Student: The target is 8-oxoguanine DNA glycosylase/AP lyase.

Target sequence: MDLKEEYSKRKEEIIERLNYFKKLKEKDLFYELCFCLLTPQSKAKNADDCIKEMIKNNFFETGFDPTLVLKQKIRFHNHKGKYLLEMREKYPELKNELEKIKDNKEKREFLVENVKGLGLKEAAHYLRNTGHENLAILDRHILKNLVKVNAIDELPKTLTKKKYFEIEDKFKEFSRKVRIPMDHLDLLFWSMETGEVFK

Starting minibinder: SSPEERRAFDRMMYRIVHLIQDLDDMENEEKIRAARRILRELRRQMRLTSGEFRESFRDLYQELLEYAREDLGVDLS

The two are predicted to dock like this:
Amino acid sequence: MDLKEEYSKRKEEIIERLNYFKKLKEKDLFYELCFCLLTPQSKAKNADDCIKEMIKNNFFETGFDPTLVLKQKIRFHNHKGKYLLEMREKYPELKNELEKIKDNKEKREFLVENVKGLGLKEAAHYLRNTGHENLAILDRHILKNLVKVNAIDELPKTLTKKKYFEIEDKFKEFSRKVRIPMDHLDLLFWSMETGEVFK
Amino acid sequence: SSPEERRAFDRMMYRIVHLIQDLDDMENEEKIRAARRILRELRRQMRLTSGEFRESFRDLYQELLEYAREDLGVDLS
């Protein structure tokens, strides 16, 4: 794998997408959090479809029960529907508290502690998709690529919190070595699998 | 239900939901083993509870069986 050559092919598209994330405002920030609550055990495109339907029906403004929108597209739709409603009610407070935090790793921990259904991977995903830098989104695809490029020796059977931070540090070290930021590498590895730069 | 029963239910449901969320961080073999443990706990909670609490645990039990069947290729019922 010639990572630098693959990066040169996608670099402009990756930068454009990351810049788009930095421009998200207001309700877009809320709906991105909804998206990240839906992705565990579910396809990103299915989650995106559900978010589009929720936007169309003004979920942010109305707080309608989204469970039927999720049905047949999202795993654990009953509990995820409940979590979306709970998060929506807390969102003004969550937003205000999040804005007071400067450090991105502290923002990640705040989200994990305060949003039901959000783990380290999902919180990092949300923060990256809302313009934050220097956080690893350690899903199984990214972990496989980190093994492939020798940034880590083996796939962990279970990604504990301790292991998450250890691998994140190794990913940062690899990022410095190849002179490609982690968020660029994340989008690159995914684009090599899917054929497009998505989110 | 009493306030004490509600608090106990909320704590247990919170714990189980986090265990289910953690499945996404595992390889398939570990997912299957973890799902079996979670299903055992859900069956225990259904035996220990009634009414709306039991119904909530039953719903989650069925969703996890569906996940195992459709995404992991195993029937854990």

All structures and binding outcomes here come from computation, not experiment. What does the binder replacement I20F do?

Tutor: It is predicted to bind worse. I20, in the binder's first helix, rests against the target's F76. Phenylalanine keeps that contact and adds a backbone hydrogen bond to target Q41, while binder D10 gains a salt bridge to target K116. These gains do not explain the decline, though the ring may fit less comfortably.

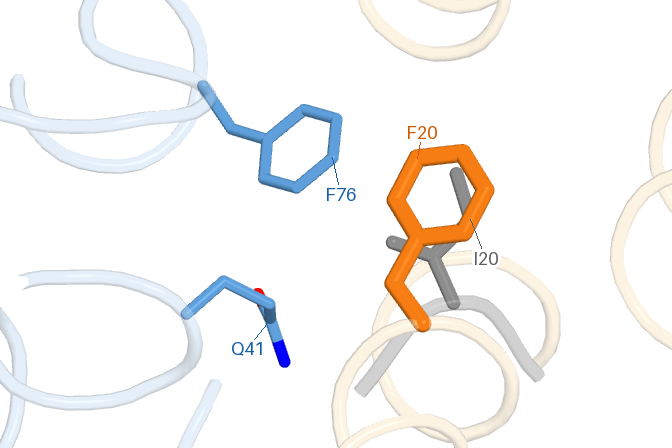
I20F beside target Q41 and F76, with the old side chain gray, the new one orange and target residues blue. These views use one predicted model apiece and draw its polar contacts as dashes; some don't hold up in repeat predictions, and the text doesn't count them.

Student: What about D24H, in the same helix?

Tutor: Predicted affinity decreases. Although near the target's negative E122, aspartate lies against P40 and Q41, hydrogen bonds to the Q41 backbone and forms a salt bridge with K121. Histidine only grazes target Q41, K121 and R140, so losing those polar bonds probably costs it.

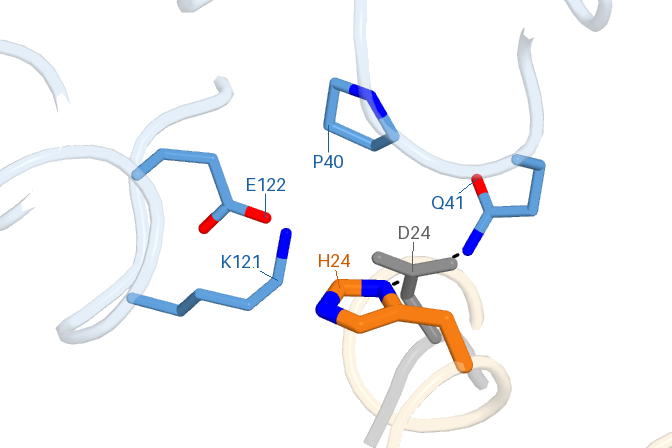
D24H with target P40, Q41, K121 and E122.

Student: And E63I, in the third helix?

Tutor: That design is expected to be a far weaker binder. Glutamate sits against the target's F76 and N78, and hydrogen bonds to H79 and the backbones of H77 and N78. Isoleucine's side chain cannot make such bonds, a plausible cause, but this design cannot be placed reliably on the target.

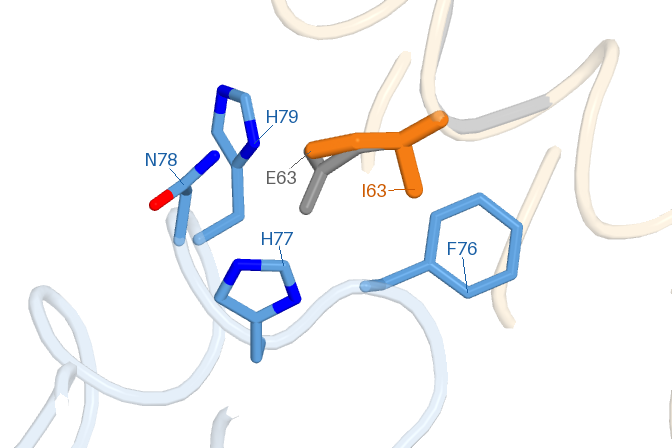
E63I overlaid on the working design's pose, with target F76, H77, N78 and H79.

Student: How does E70D fare?

Tutor: Predicted affinity is about the same. The shorter acid, in the third helix, stops packing against target R75 but keeps the salt bridge, suggesting that charge is enough here. The starting sequence remains the working design.

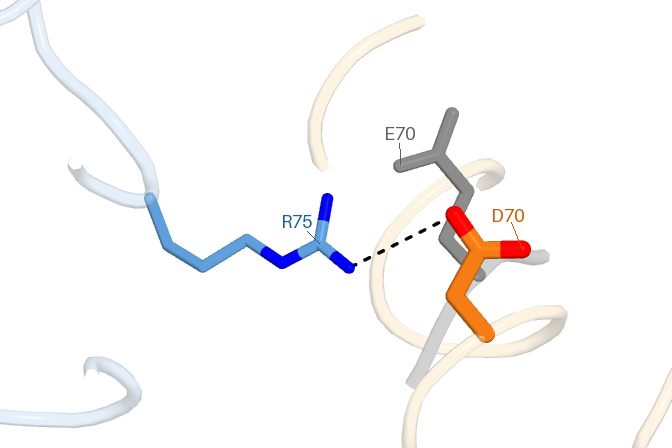
E70D beside target R75.

Student: What happens with L23G?

Tutor: It is computed to be strongly unfavorable. Leucine only brushes target Q41, and the glycine design has no dependable bound model, so contacts explain little. Glycine may destabilize the first helix or remove support within the binder.

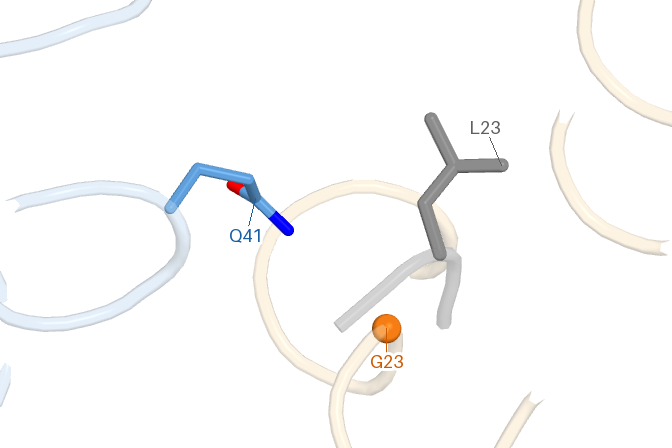
L23G overlaid on the working design's pose, with target Q41.

Student: And reversing a charge with E30R?

Tutor: The predicted effect is neutral, so E30 stays. Either side chain, from the second helix, leans on target K157, and charge seems to matter little. Elsewhere, binder S56 gains a backbone hydrogen bond to target H79, while binder D24 loses contact with target P40.

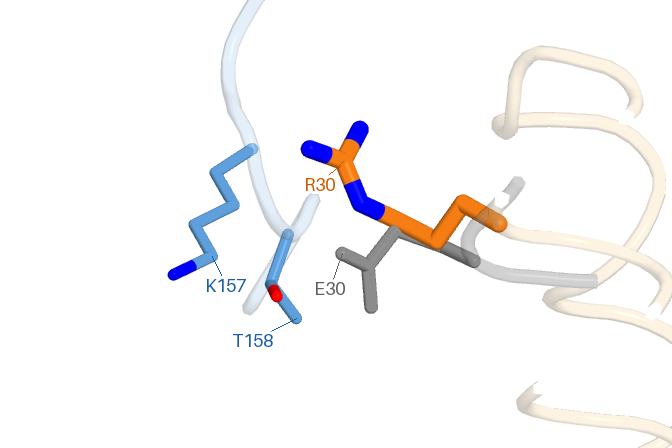
E30R with target K157 and T158.

Student: What does E63V give?

Tutor: It is predicted to bind far worse. Valine still touches target F76 but loses the N78 contact and the hydrogen bonds to H77, N78 and H79. Binder D24 also loses target P40. Together with E63I, this suggests that a nonpolar side chain cannot stand in for glutamate's hydrogen bond acceptors.

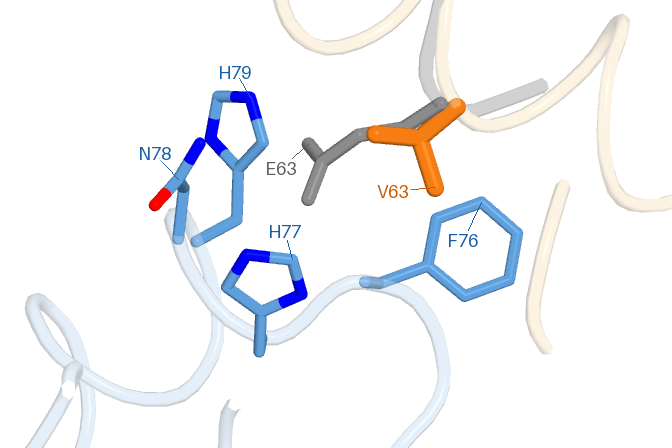
E63V with target F76, H77, N78 and H79.

Student: How about S56V, in the third helix?

Tutor: Predicted binding is essentially unchanged, and serine stays. Serine skims target H79 and valine skims target K82, so both seem peripheral. A new backbone hydrogen bond from binder D25 to target R140 brings no evident benefit.

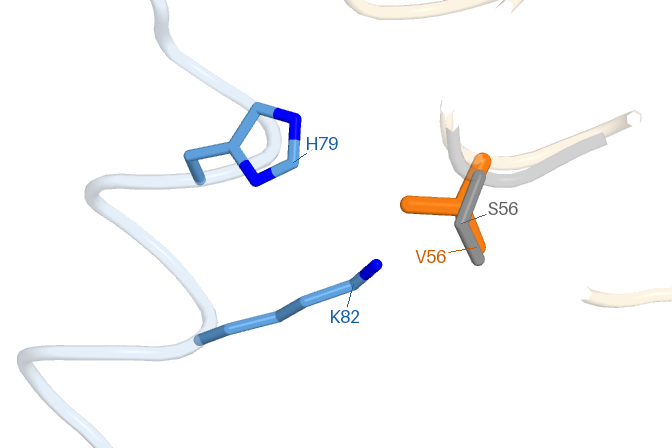
S56V near target H79 and K82.

Student: What about D25M, at the end of the first helix?

Tutor: Predicted affinity increases, and M25 enters the working design. Aspartate touches target L159 and shares a backbone hydrogen bond with it. Methionine gives up that bond but lies against both D139 and L159 of the target. Its long, uncharged side chain probably suits this leucine and acid better, even though binder D24 loses its salt bridge to target K121.

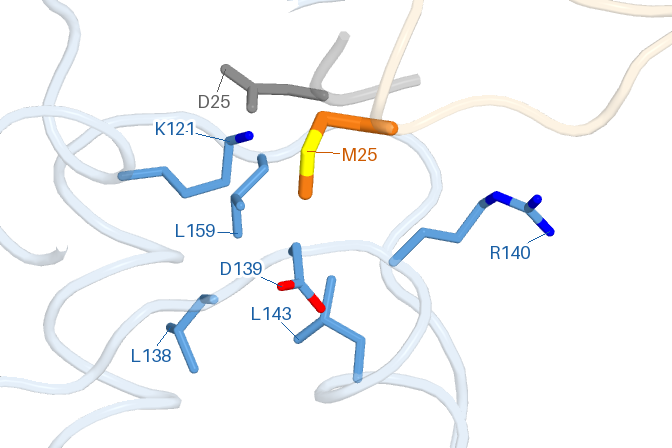
D25M with target K121, L138, D139, R140, L143 and L159.

Student: And Y67W, in the third helix?

Tutor: The predicted effect is negative. Both rings rest on the target's Q41, R75 and F76, so the contacts offer no explanation. The bulkier tryptophan may simply match that surface less well.

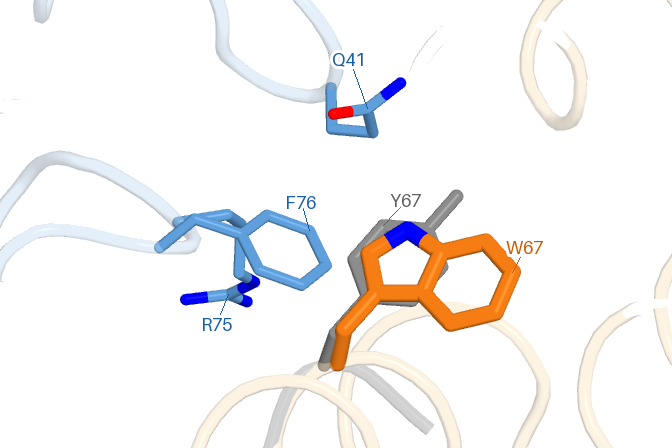
Y67W with target Q41, R75 and F76.

Student: What if V17I and Y67K come together?

Tutor: That design is expected to be a much weaker binder. Isoleucine, in the first helix, keeps valine's contact with target Y83. Lysine hydrogen bonds to target Q41, but loses the ring's packing and brings positive charge near target R75. The binder also loses hydrogen bonds from I20 and D24 to target Q41, and from Q21 to target G117, although D24 and M25 gain contacts with target R140, and M25 with target L143. Lysine is the likelier cause, but the pair does not isolate it.

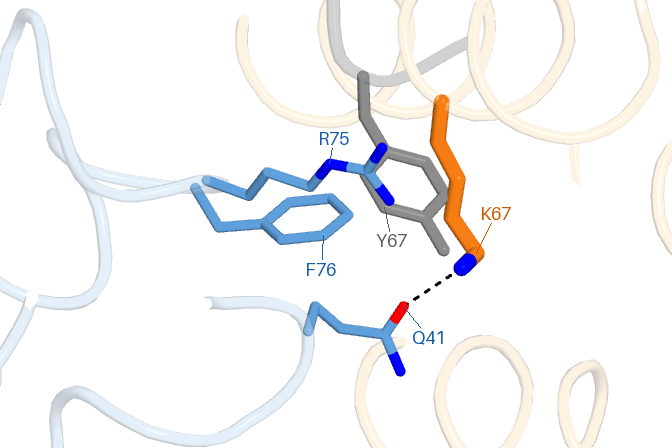
Y67K with target Q41, R75 and F76.

Student: How do I20E and S56P do together?

Tutor: Predicted affinity decreases sharply. No trustworthy bound arrangement emerges, so the new contacts are unknown. Glutamate puts charge where isoleucine meets target F76, and proline could disrupt the third helix. Either or both may be responsible.

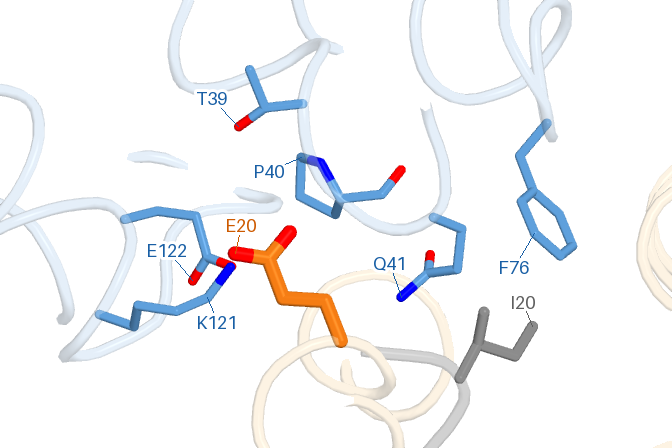
I20E overlaid on the working design's pose, with target T39, P40, Q41, F76, K121 and E122.

Student: And I20T alone?

Tutor: It is computed to be highly unfavorable, again with uncertain placement. Threonine is branched like isoleucine, but smaller and polar. Given I20F as well, the site beside target F76 appears to need both nonpolar character and a particular size.

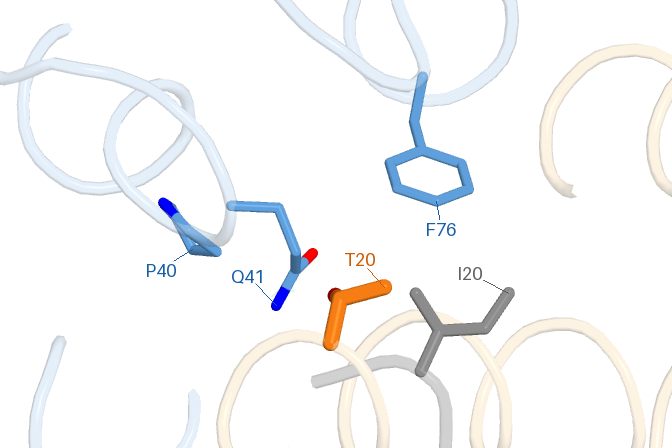
I20T overlaid on the working design's pose, with target P40, Q41 and F76.

Student: What about V17L with Q21N?

Tutor: The pair is predicted to bind about equally well, and neither is kept. Leucine preserves the contact with target Y83. Asparagine loses glutamine's hydrogen bond to the target's G117 backbone and makes only glancing contacts nearby. That bond may be dispensable, unless the replacements offset each other.

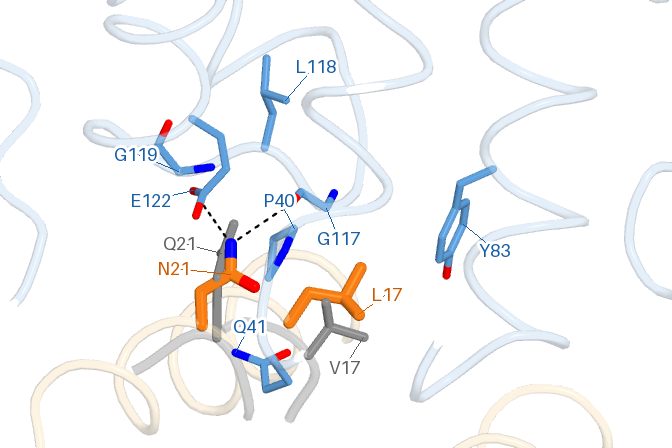
Q21N and V17L with target P40, Q41, Y83, G117, L118, G119 and E122.

Student: And Y14Q with D59T?

Tutor: This design is predicted to bind better, and both replacements join the working design. Position 14, in the first helix, has no lasting target contact with either side chain. In the third helix, aspartate 59 hardly reaches target H79 and K82, whereas threonine settles against N78. Binder M25 also gains a backbone hydrogen bond to target R140. Threonine's packing may help, but the credit cannot be divided.

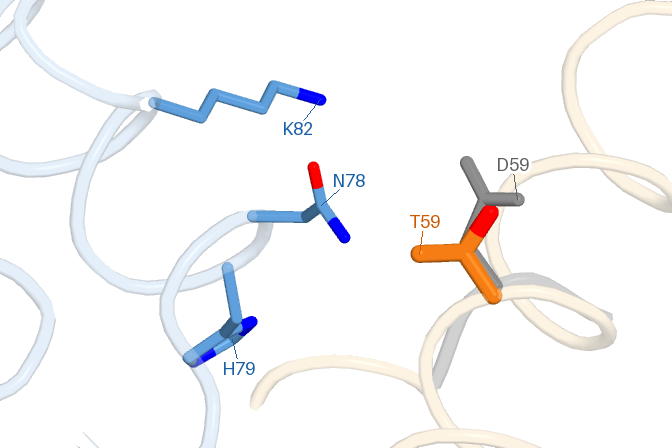
D59T with target N78, H79 and K82.

Student: What does T59E do?

Tutor: Predicted affinity holds about level. Glutamate exchanges the packing on target N78 for a salt bridge with target K82, apparently an even trade. The working design keeps threonine.

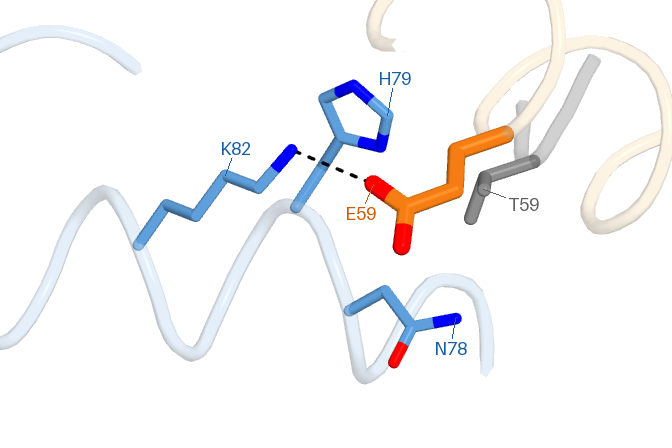
T59E with target N78, H79 and K82.

Student: How about Q21L, in the first helix?

Tutor: The predicted effect is positive, so leucine is kept. It gives up the hydrogen bond to the target's G117 backbone and nestles against P40, while binder M25 gains contact with target K121. Proline's nonpolar ring plausibly makes a good partner for leucine.

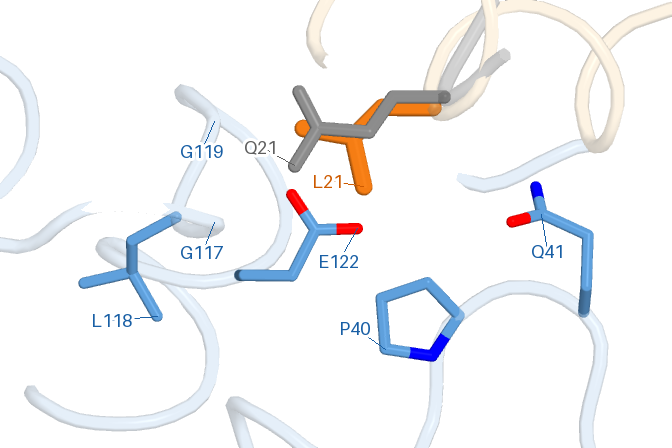
Q21L with target P40, Q41, G117, L118, G119 and E122.

Student: Which design ranks best overall?

Tutor: The one carrying Y14Q, Q21L, D25M and D59T. It is expected to be a far stronger binder than the start, and its interface is modelled with confidence.

Its sequence: SSPEERRAFDRMMQRIVHLILDLDMMENEEKIRAARRILRELRRQMRLTSGEFRESFRTLYQELLEYAREDLGVDLS

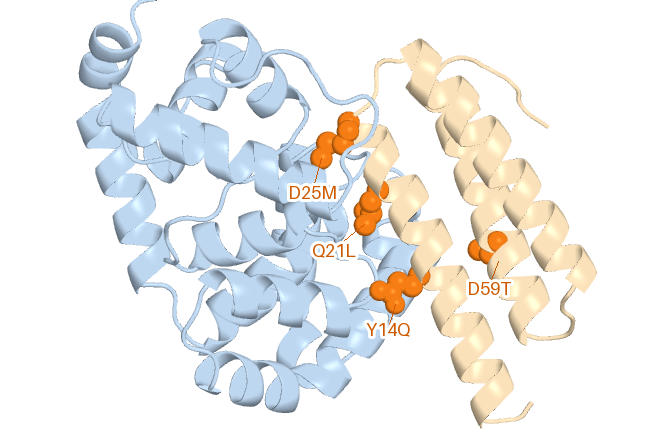
The whole final complex, with the target pale blue, the binder pale orange and side chains that differ from the start as orange spheres.

Student: What does this target want from a binder?

Tutor: The predictions favor nonpolar packing around the target's F76, supplied by binder I20, L60, L64 and Y67, beside a glutamate at 63 that hydrogen bonds to target H77, N78 and H79. Along the first helix, they favor leucine at 21 against target P40, aspartate at 24 bonding to target Q41, and methionine at 25 reaching target D139 and L159, while binder V17 covers target Y83. The binder's acids D10, E27 and D71 pair with target K116, R140 and R75 respectively, though no replacement tests them.

Binder positions 30, 56, 59 and 70 tolerate some change. The predictions argue against nonpolar residues at 63, larger or polar ones at 20, histidine at 24, glycine at 23, and tryptophan or probably lysine at 67.